# Mutating a minibinder against an SCP2 domain-containing protein

The target, an SCP2 domain-containing protein from Pseudonocardiaceae: MAETVDINELGRSVDPKSLSDEELLSTLGTALRDGDPKDVDPSIFARLVKSASKQQLATVMSSDIRRPVLEAIFGRMSEFYSSKGAGGNRQVVHWHIKDGATVDSFKTVLHEGTCTVTHGTDEDPRTALTMPGTEFLKVATNNANPVTLFMMRKLKVEGDVGFATALQKMFQIPSA

The starting minibinder: MTEEEKKEAKEFLRKVLEYYKENGYKVSEEAFKKMFKLIEEGDEEKIEEFNEEFSKELKDIFN

Folding the sequences together gives this model.
């Protein structure tokens, strides 16, 4: 029987900073690449991101689990979506998770109470957001605010700036 | 922060404020004034400290 690290139990009982890089990557890889990301408690994940060091988050986003982590987060976006924030019109958002030459791009479509996410960036977007992977981890777990990230020059926004910053009101993301 | 970076950040913040007012989102004038002040000071460490220390307060401002 294969041993798996239960990220939910580990997140309740262990300070993330005490983990080596290898332990951190193995735990996340097991949970998000090899397992079902929907089994990860969002509040536990948010707590891990909040408590992890900047270097640990950078290690995750420069590793071979970068893409699994991003896909797990975007794949759950619909779960947190609240139609109250988007109105009835179809809205297209482009996301560019960029670290140097590495870019992973996603498209979010908000329409009639639904949120769908695909790879790529077809269609003209209402807004496009570009940020490093570590900042995206923080935004996606309610550990950073987009306006503050722009003030720190970590977030670039093209198109409708106001709509872009209002996106957080459209998602009910569990807090740490 | 350079003067050009401050200019860009202030313009961004003004656009956010205008959008929120035009679309009926709740606006905390105190929070926006605090953010404008931080940009004027241009100290990136203070901005980062503000983000870390007031993370919960910032969520309330934009919710």

All structures and binding outcomes here are computed predictions, with none measured in an experiment.

## Y25E, M35V and F62Y

What do Y25E, M35V and F62Y do to the starting design, the first baseline?

Predicted binding is weaker. In the baseline, the binder's loop residue Y25 rests on target A166 and K169, M35 in helix 2 meets target V147 and M151, and F62 in helix 3 lies against target N145 and V147. The variant cannot be placed reliably on the target, so its contacts offer no explanation. It is dropped.

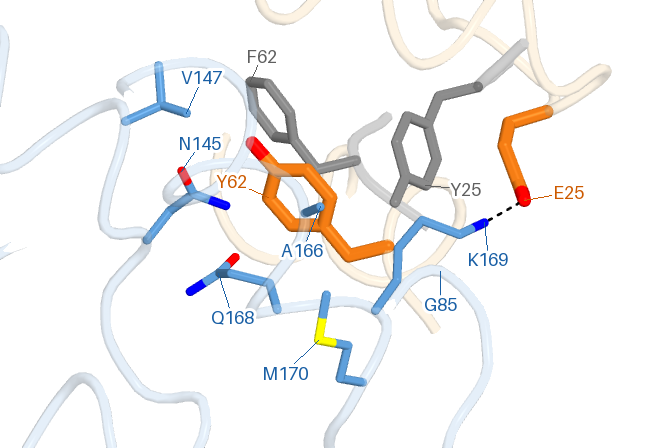
F62Y and Y25E, with old side chains in gray, new ones in orange, and target residues including V147, A166 and K169 in blue. Dashes in these pictures mark polar contacts in a single prediction; a bond that most other predictions lack is treated as absent in the text.

## E8L, L38S and S55D

How does the binder respond to E8L, L38S and S55D?

Predicted binding is about the same, and the baseline stays. Binder D55, in helix 3, gains a hydrogen bond to target N145, where serine only brushed target N142. Binder position 8 grazes target F150 either way, while L38S gives up a faint touch on target M151. A new hydrogen bond does not guarantee a better variant.

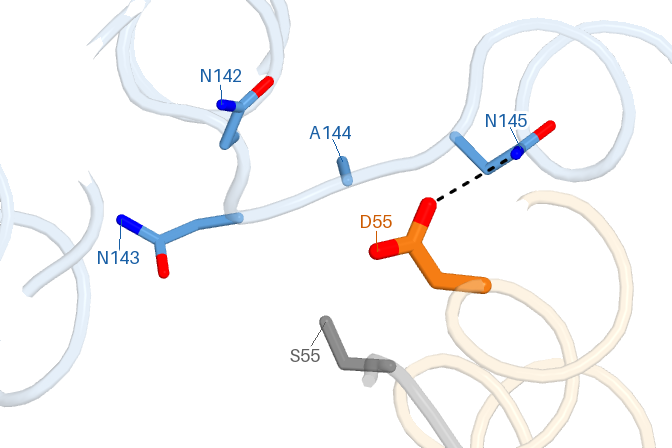
S55D beside target N142, N143, A144 and N145.

## K26N, A31I and N51D

What comes of combining K26N, A31I and N51D?

The variant is roughly level by the score and is not kept. Binder positions 26 and 31 have no lasting contact with the target before or after. In helix 3, D51 leans on target T148 as asparagine did and adds a hydrogen bond to it.

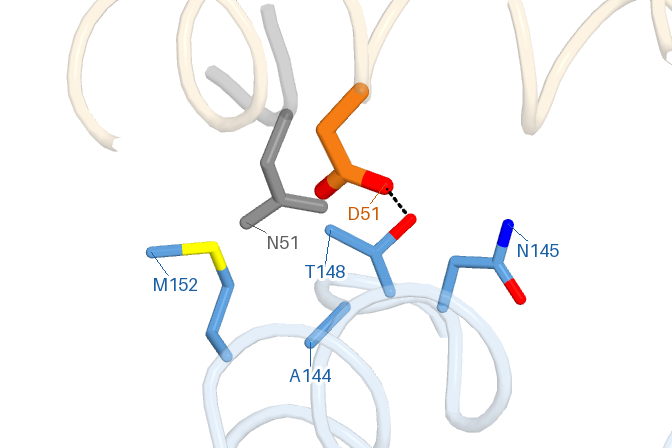
N51D with target N145, T148 and M152.

## A9K, N51D and E57H

How does N51D fare alongside A9K and E57H?

Predicted binding is much stronger, and this variant becomes the baseline. In binder helix 1, A9 scarcely reached target F150, whereas the longer K9 lies along target M151 and hydrogen-bonds to its backbone, despite the like charge of target R153 nearby. Binder D51, a good hydrogen-bond acceptor, now engages both target N145 and T148. Binder H57 makes no steady contact. The new bonds plausibly explain the gain, though no mutation is tested alone.

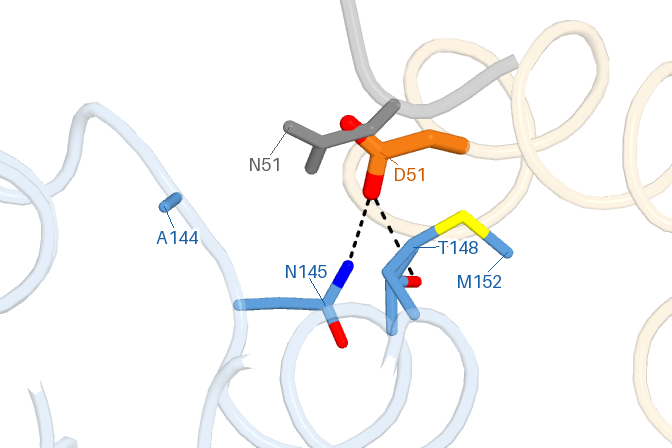
N51D near target A144, N145, T148 and M152.

## I39P, E44N and L58A

What is the effect of I39P, E44N and L58A?

The variant is inferior by the score and is set aside. Binder position 39 loses its contact with target M151, position 44 loses a salt bridge to target R153, and A58 only skims target V147 where leucine covered both it and N145. Proline may also distort helix 2. Any of these could contribute.

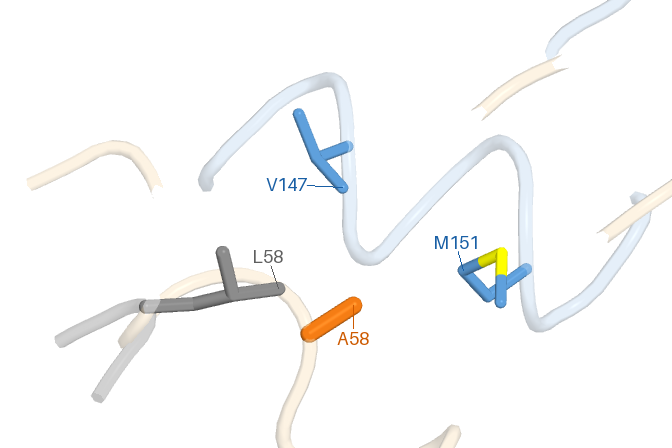
L58A with target V147 and M151, the old binder overlaid on the new pose.

## E4K, S28D and L38F

Where do E4K, S28D and L38F leave the design?

Predicted binding hardly moves, so the baseline holds. These binder positions, in helix 1, the following loop and helix 2, make no steady target contact with either side chain, which fits the result. Binder E8 slips off target F150 at little apparent cost.

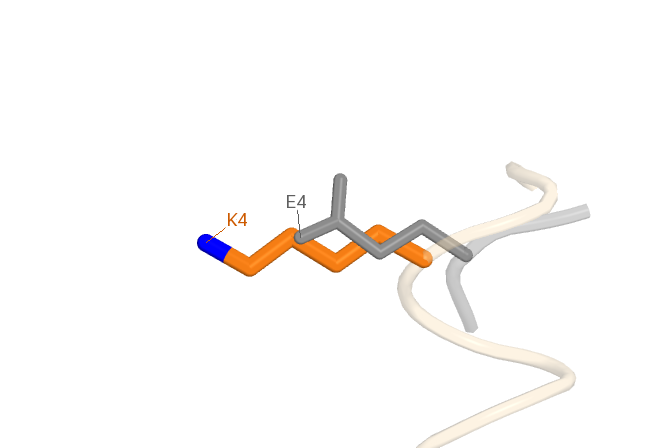
E4K, with no target residue near enough to draw.

## K26N, S28D and A31I

What happens when K26N, S28D and A31I come together?

Predicted binding is stronger, and all three enter the baseline. Neither the binder's loop positions 26 and 28 nor position 31 in helix 2 holds a contact with the target. Elsewhere, binder F62 recovers a backbone hydrogen bond to target K169. The contacts do not clearly explain the gain, and since each mutation has appeared in a neutral variant, an indirect, combined effect on the fold is possible.

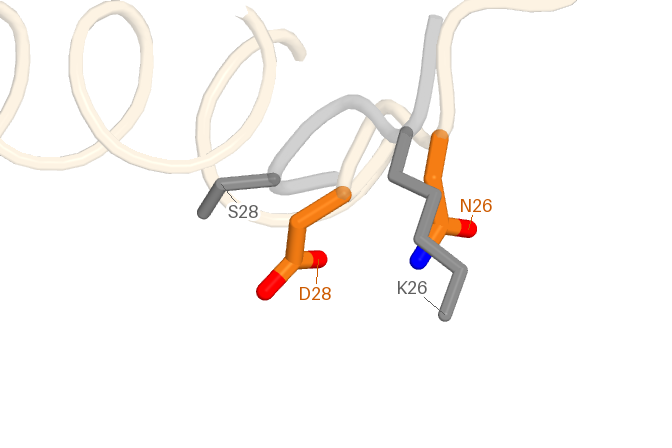
K26N and S28D, with no target residue within drawing range.

## I39F and D60K

How does the pair I39F and D60K compare with the baseline?

It is superior by the score, and both mutations are carried forward. In binder helix 2, I39 touched only target M151, while the larger F39 spans M151 and M152. Binder M35 also settles against target V147 and T148. Aromatic rings pair well with flexible methionine side chains, so I39F is the likelier cause, although D60K, which makes no steady contact, is not ruled out.

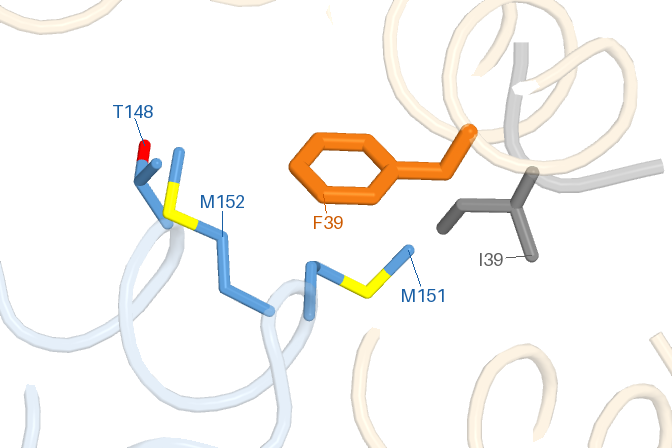
I39F with target T148, M151 and M152, the old binder overlaid on the new pose.

## F39I, K56E and F62L

What follows from F39I, K56E and F62L?

Predicted binding is much weaker, and the baseline is retained. Binder I39 no longer reaches target M152. Binder F62 lay across target A166, Q168 and K169, but leucine keeps only A166, and the backbone hydrogen bond to K169 disappears. With binder position 56 off the interface, losing one or both rings is the probable cause.

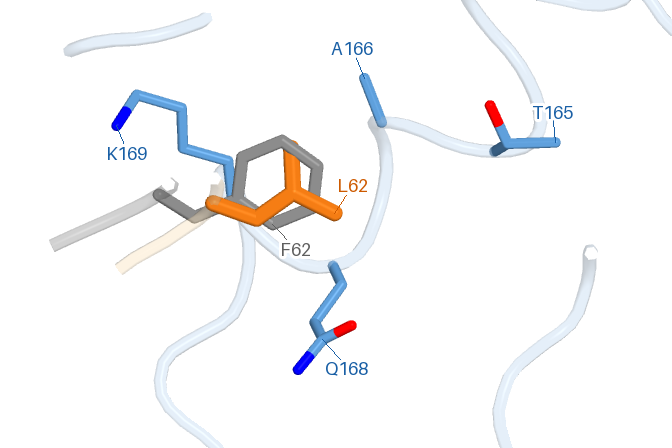
F62L beside target T165, A166, Q168 and K169.

## K9A and D51N

What if K9A and D51N restore the starting residues at those positions?

The result is far inferior by the score, so the binder keeps K9 and D51. Alanine still touches target M151 but loses the hydrogen bond to its backbone. Asparagine keeps the bond to target T148 and loses the one to N145. Because binder H57 is still present, this supports the importance of the pair, without separating its members.

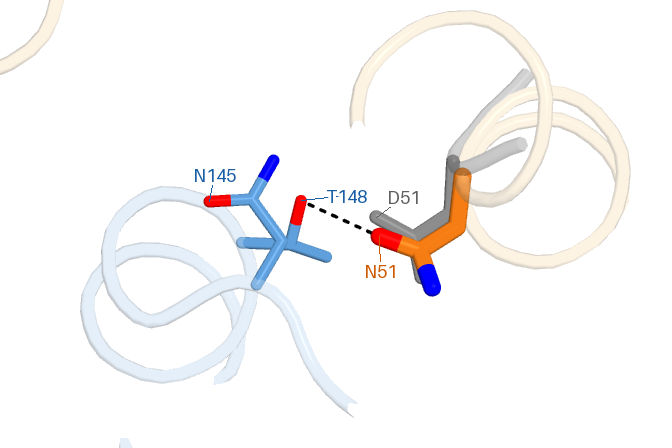
D51N with target N145 and T148.

## L13F, Y19R and F54M

How do L13F, Y19R and F54M affect the binder?

They make predicted binding much weaker and are discarded. In the baseline, binder L13 sits against target M151, Y19 covers target G162, F163 and A166, and F54 meets target N145 and V147. Charged arginine seems a poor match for the largely nonpolar patch under Y19, but the variant has no dependable bound arrangement in which to check this.

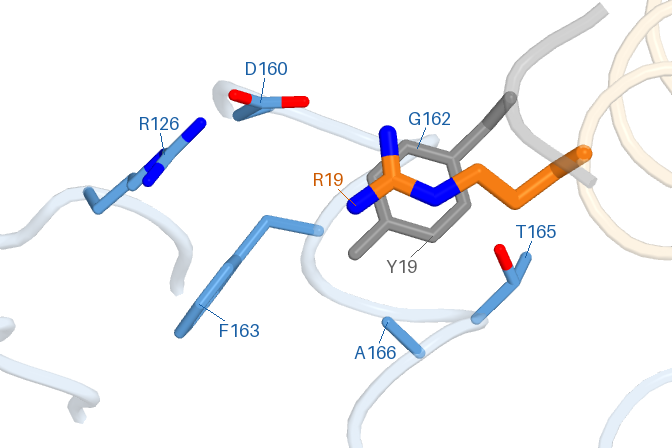
Y19R with target R126, D160, G162, F163 and A166.

## E5Q and F12I

What do E5Q and F12I, both in helix 1, bring?

By the score the variant is far inferior, and the baseline stands. Binder Q5 hydrogen-bonds to target R153 but lacks the charge for glutamate's salt bridge. Binder F12 nestled among target V147, F150, V161 and T165, whereas isoleucine reaches only F150 and V161. The hydrogen bond from binder K9 also shifts from the backbone of target M151 to that of F150. Lost charge pairing and looser packing may both matter.

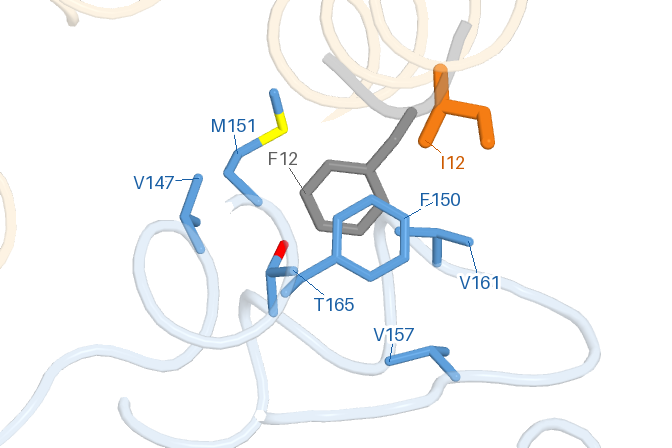
F12I among target V147, F150, V161 and T165.

## L13I, F39I and F62I

How does the design take the isoleucines of L13I, F39I and F62I?

Predicted binding is far weaker, and none is adopted. Binder position 13 still touches target M151, but position 39 loses target M152. Binder I62 keeps only target Q168, giving up A166 and K169. The earlier variant lacking both F39 and F62 fared similarly, suggesting that branched aliphatic chains cannot cover these surfaces as the rings do.

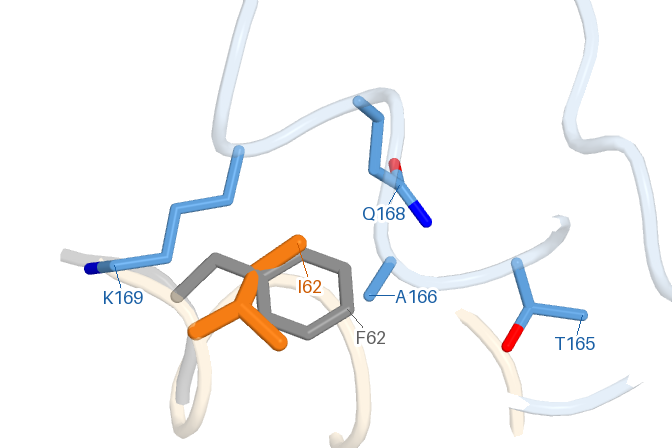
F62I near target T165, A166, Q168 and K169.

## F12Q and F36L

What results from F12Q with F36L?

Predicted binding is weaker, leaving the baseline in place. Polar Q12 in the binder retains target F150 but loses V147, V161 and T165, while F36L removes only a glancing contact with target M151. Binder E5 also loses its salt bridge to target R153. The mostly hydrophobic site around position 12 probably prefers the ring.

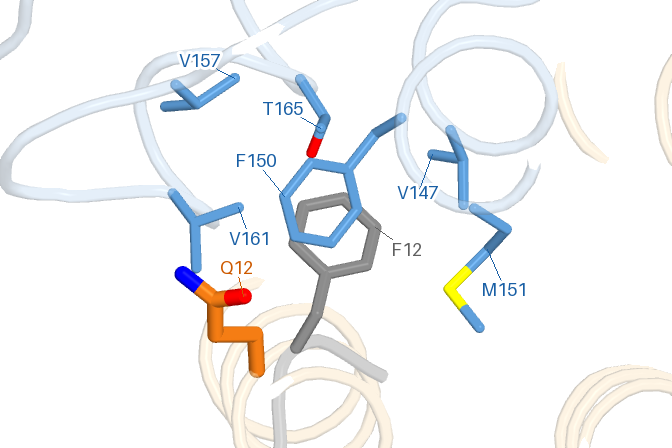
F12Q among target V147, F150, V161 and T165.

## K9N, M35E and D51F

How does a variant with K9N, M35E and D51F perform?

It is far inferior by the score and goes no further. Binder N9 hydrogen-bonds to target R153 instead of the M151 backbone. Binder E35 bonds to target T148 but abandons methionine's nonpolar contacts with target V147 and M151. Binder F51 cannot make aspartate's hydrogen bonds and merely grazes target N143 to N145. The new bonds apparently fail to make up for what is lost.

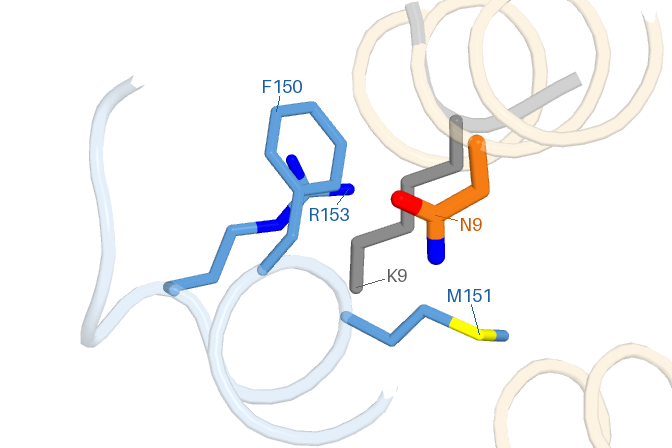
K9N beside target F150, M151 and R153.

## E5L, F54D and K59F

What changes with E5L, F54D and K59F?

Predicted binding becomes much weaker, so the baseline remains. Binder L5 touches target R153 without a salt bridge. Binder D54 scarcely meets target N145 and loses V147, a nonpolar neighbor ill suited to a charge. Nearby, binder D51 and S55 lose their hydrogen bonds to target N145. Closer contact between binder F59 and target N142 evidently does not compensate.

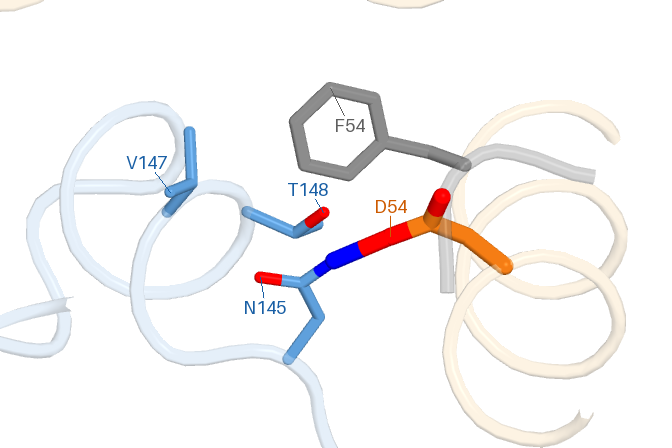
F54D with target N145, V147 and T148.

## K9M, Y19F and F39I

Where do K9M, Y19F and F39I take the design?

The variant is far inferior by the score and is not retained. Binder F19 covers target G162, F163 and A166 just as tyrosine did. Binder M9 still lies on target M151 but cannot donate lysine's hydrogen bond, and I39 loses target M152 and only brushes M151. The contacts point toward positions 9 and 39, though a role for the tyrosine hydroxyl is not excluded.

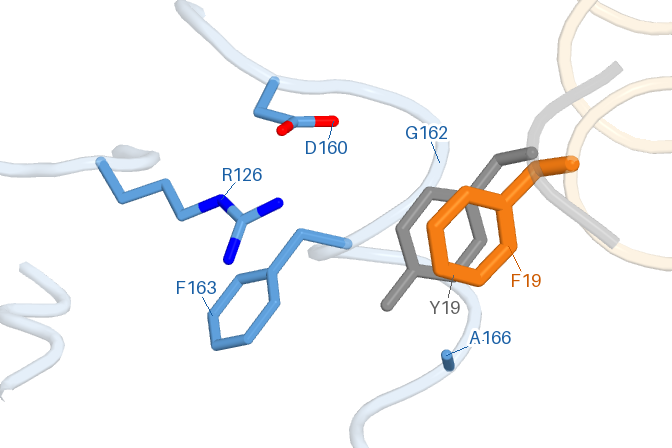
Y19F with target R126, D160, G162, F163 and A166.

## The resulting design

The best design overall carries A9K, K26N, S28D, A31I, I39F, N51D, E57H and D60K, and its predicted binding is much stronger than that of the start.

Its sequence: MTEEEKKEKKEFLRKVLEYYKENGYNVDEEIFKKMFKLFEEGDEEKIEEFDEEFSKHLKKIFN

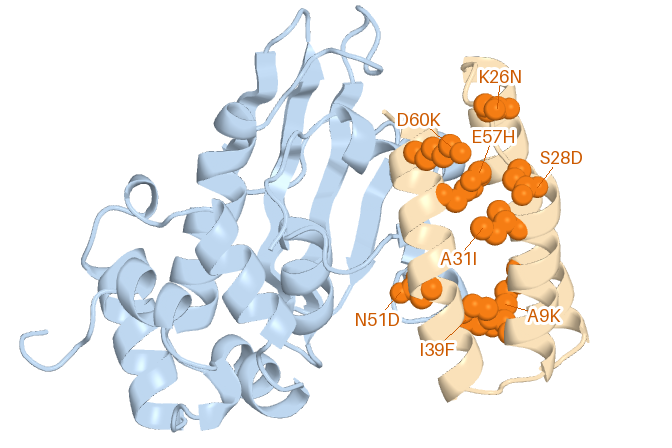
The final complex, with the target in pale blue, the binder in pale orange and side chains that differ from the start as orange spheres.

## What this target wants from a binder

The predictions favor broad nonpolar coverage of the target's helical surface, though each preference is inferred from grouped mutations. Aromatic rings suit binder position 12 against target V147, F150, V161 and T165, position 19 over target G162, F163 and A166, and position 39 across target M151 and M152. They also suit position 54 on target N145 and V147, and position 62 along target A166, Q168 and K169. Binder L13 and M35 add hydrophobic contact around target M151.

Around that core, the predictions favor specific polar partners: lysine at binder position 9 for the backbone of target M151, aspartate at 51 for target N145 and T148, and glutamate at 5 for target R153.

They disfavor replacing the interface rings with aliphatic or polar side chains, putting charges at binder positions 19, 35 or 54, and removing the hydrogen bonds at 9 and 51 or the salt bridge at 5. Proline at 39 and alanine at 58 are also suspect.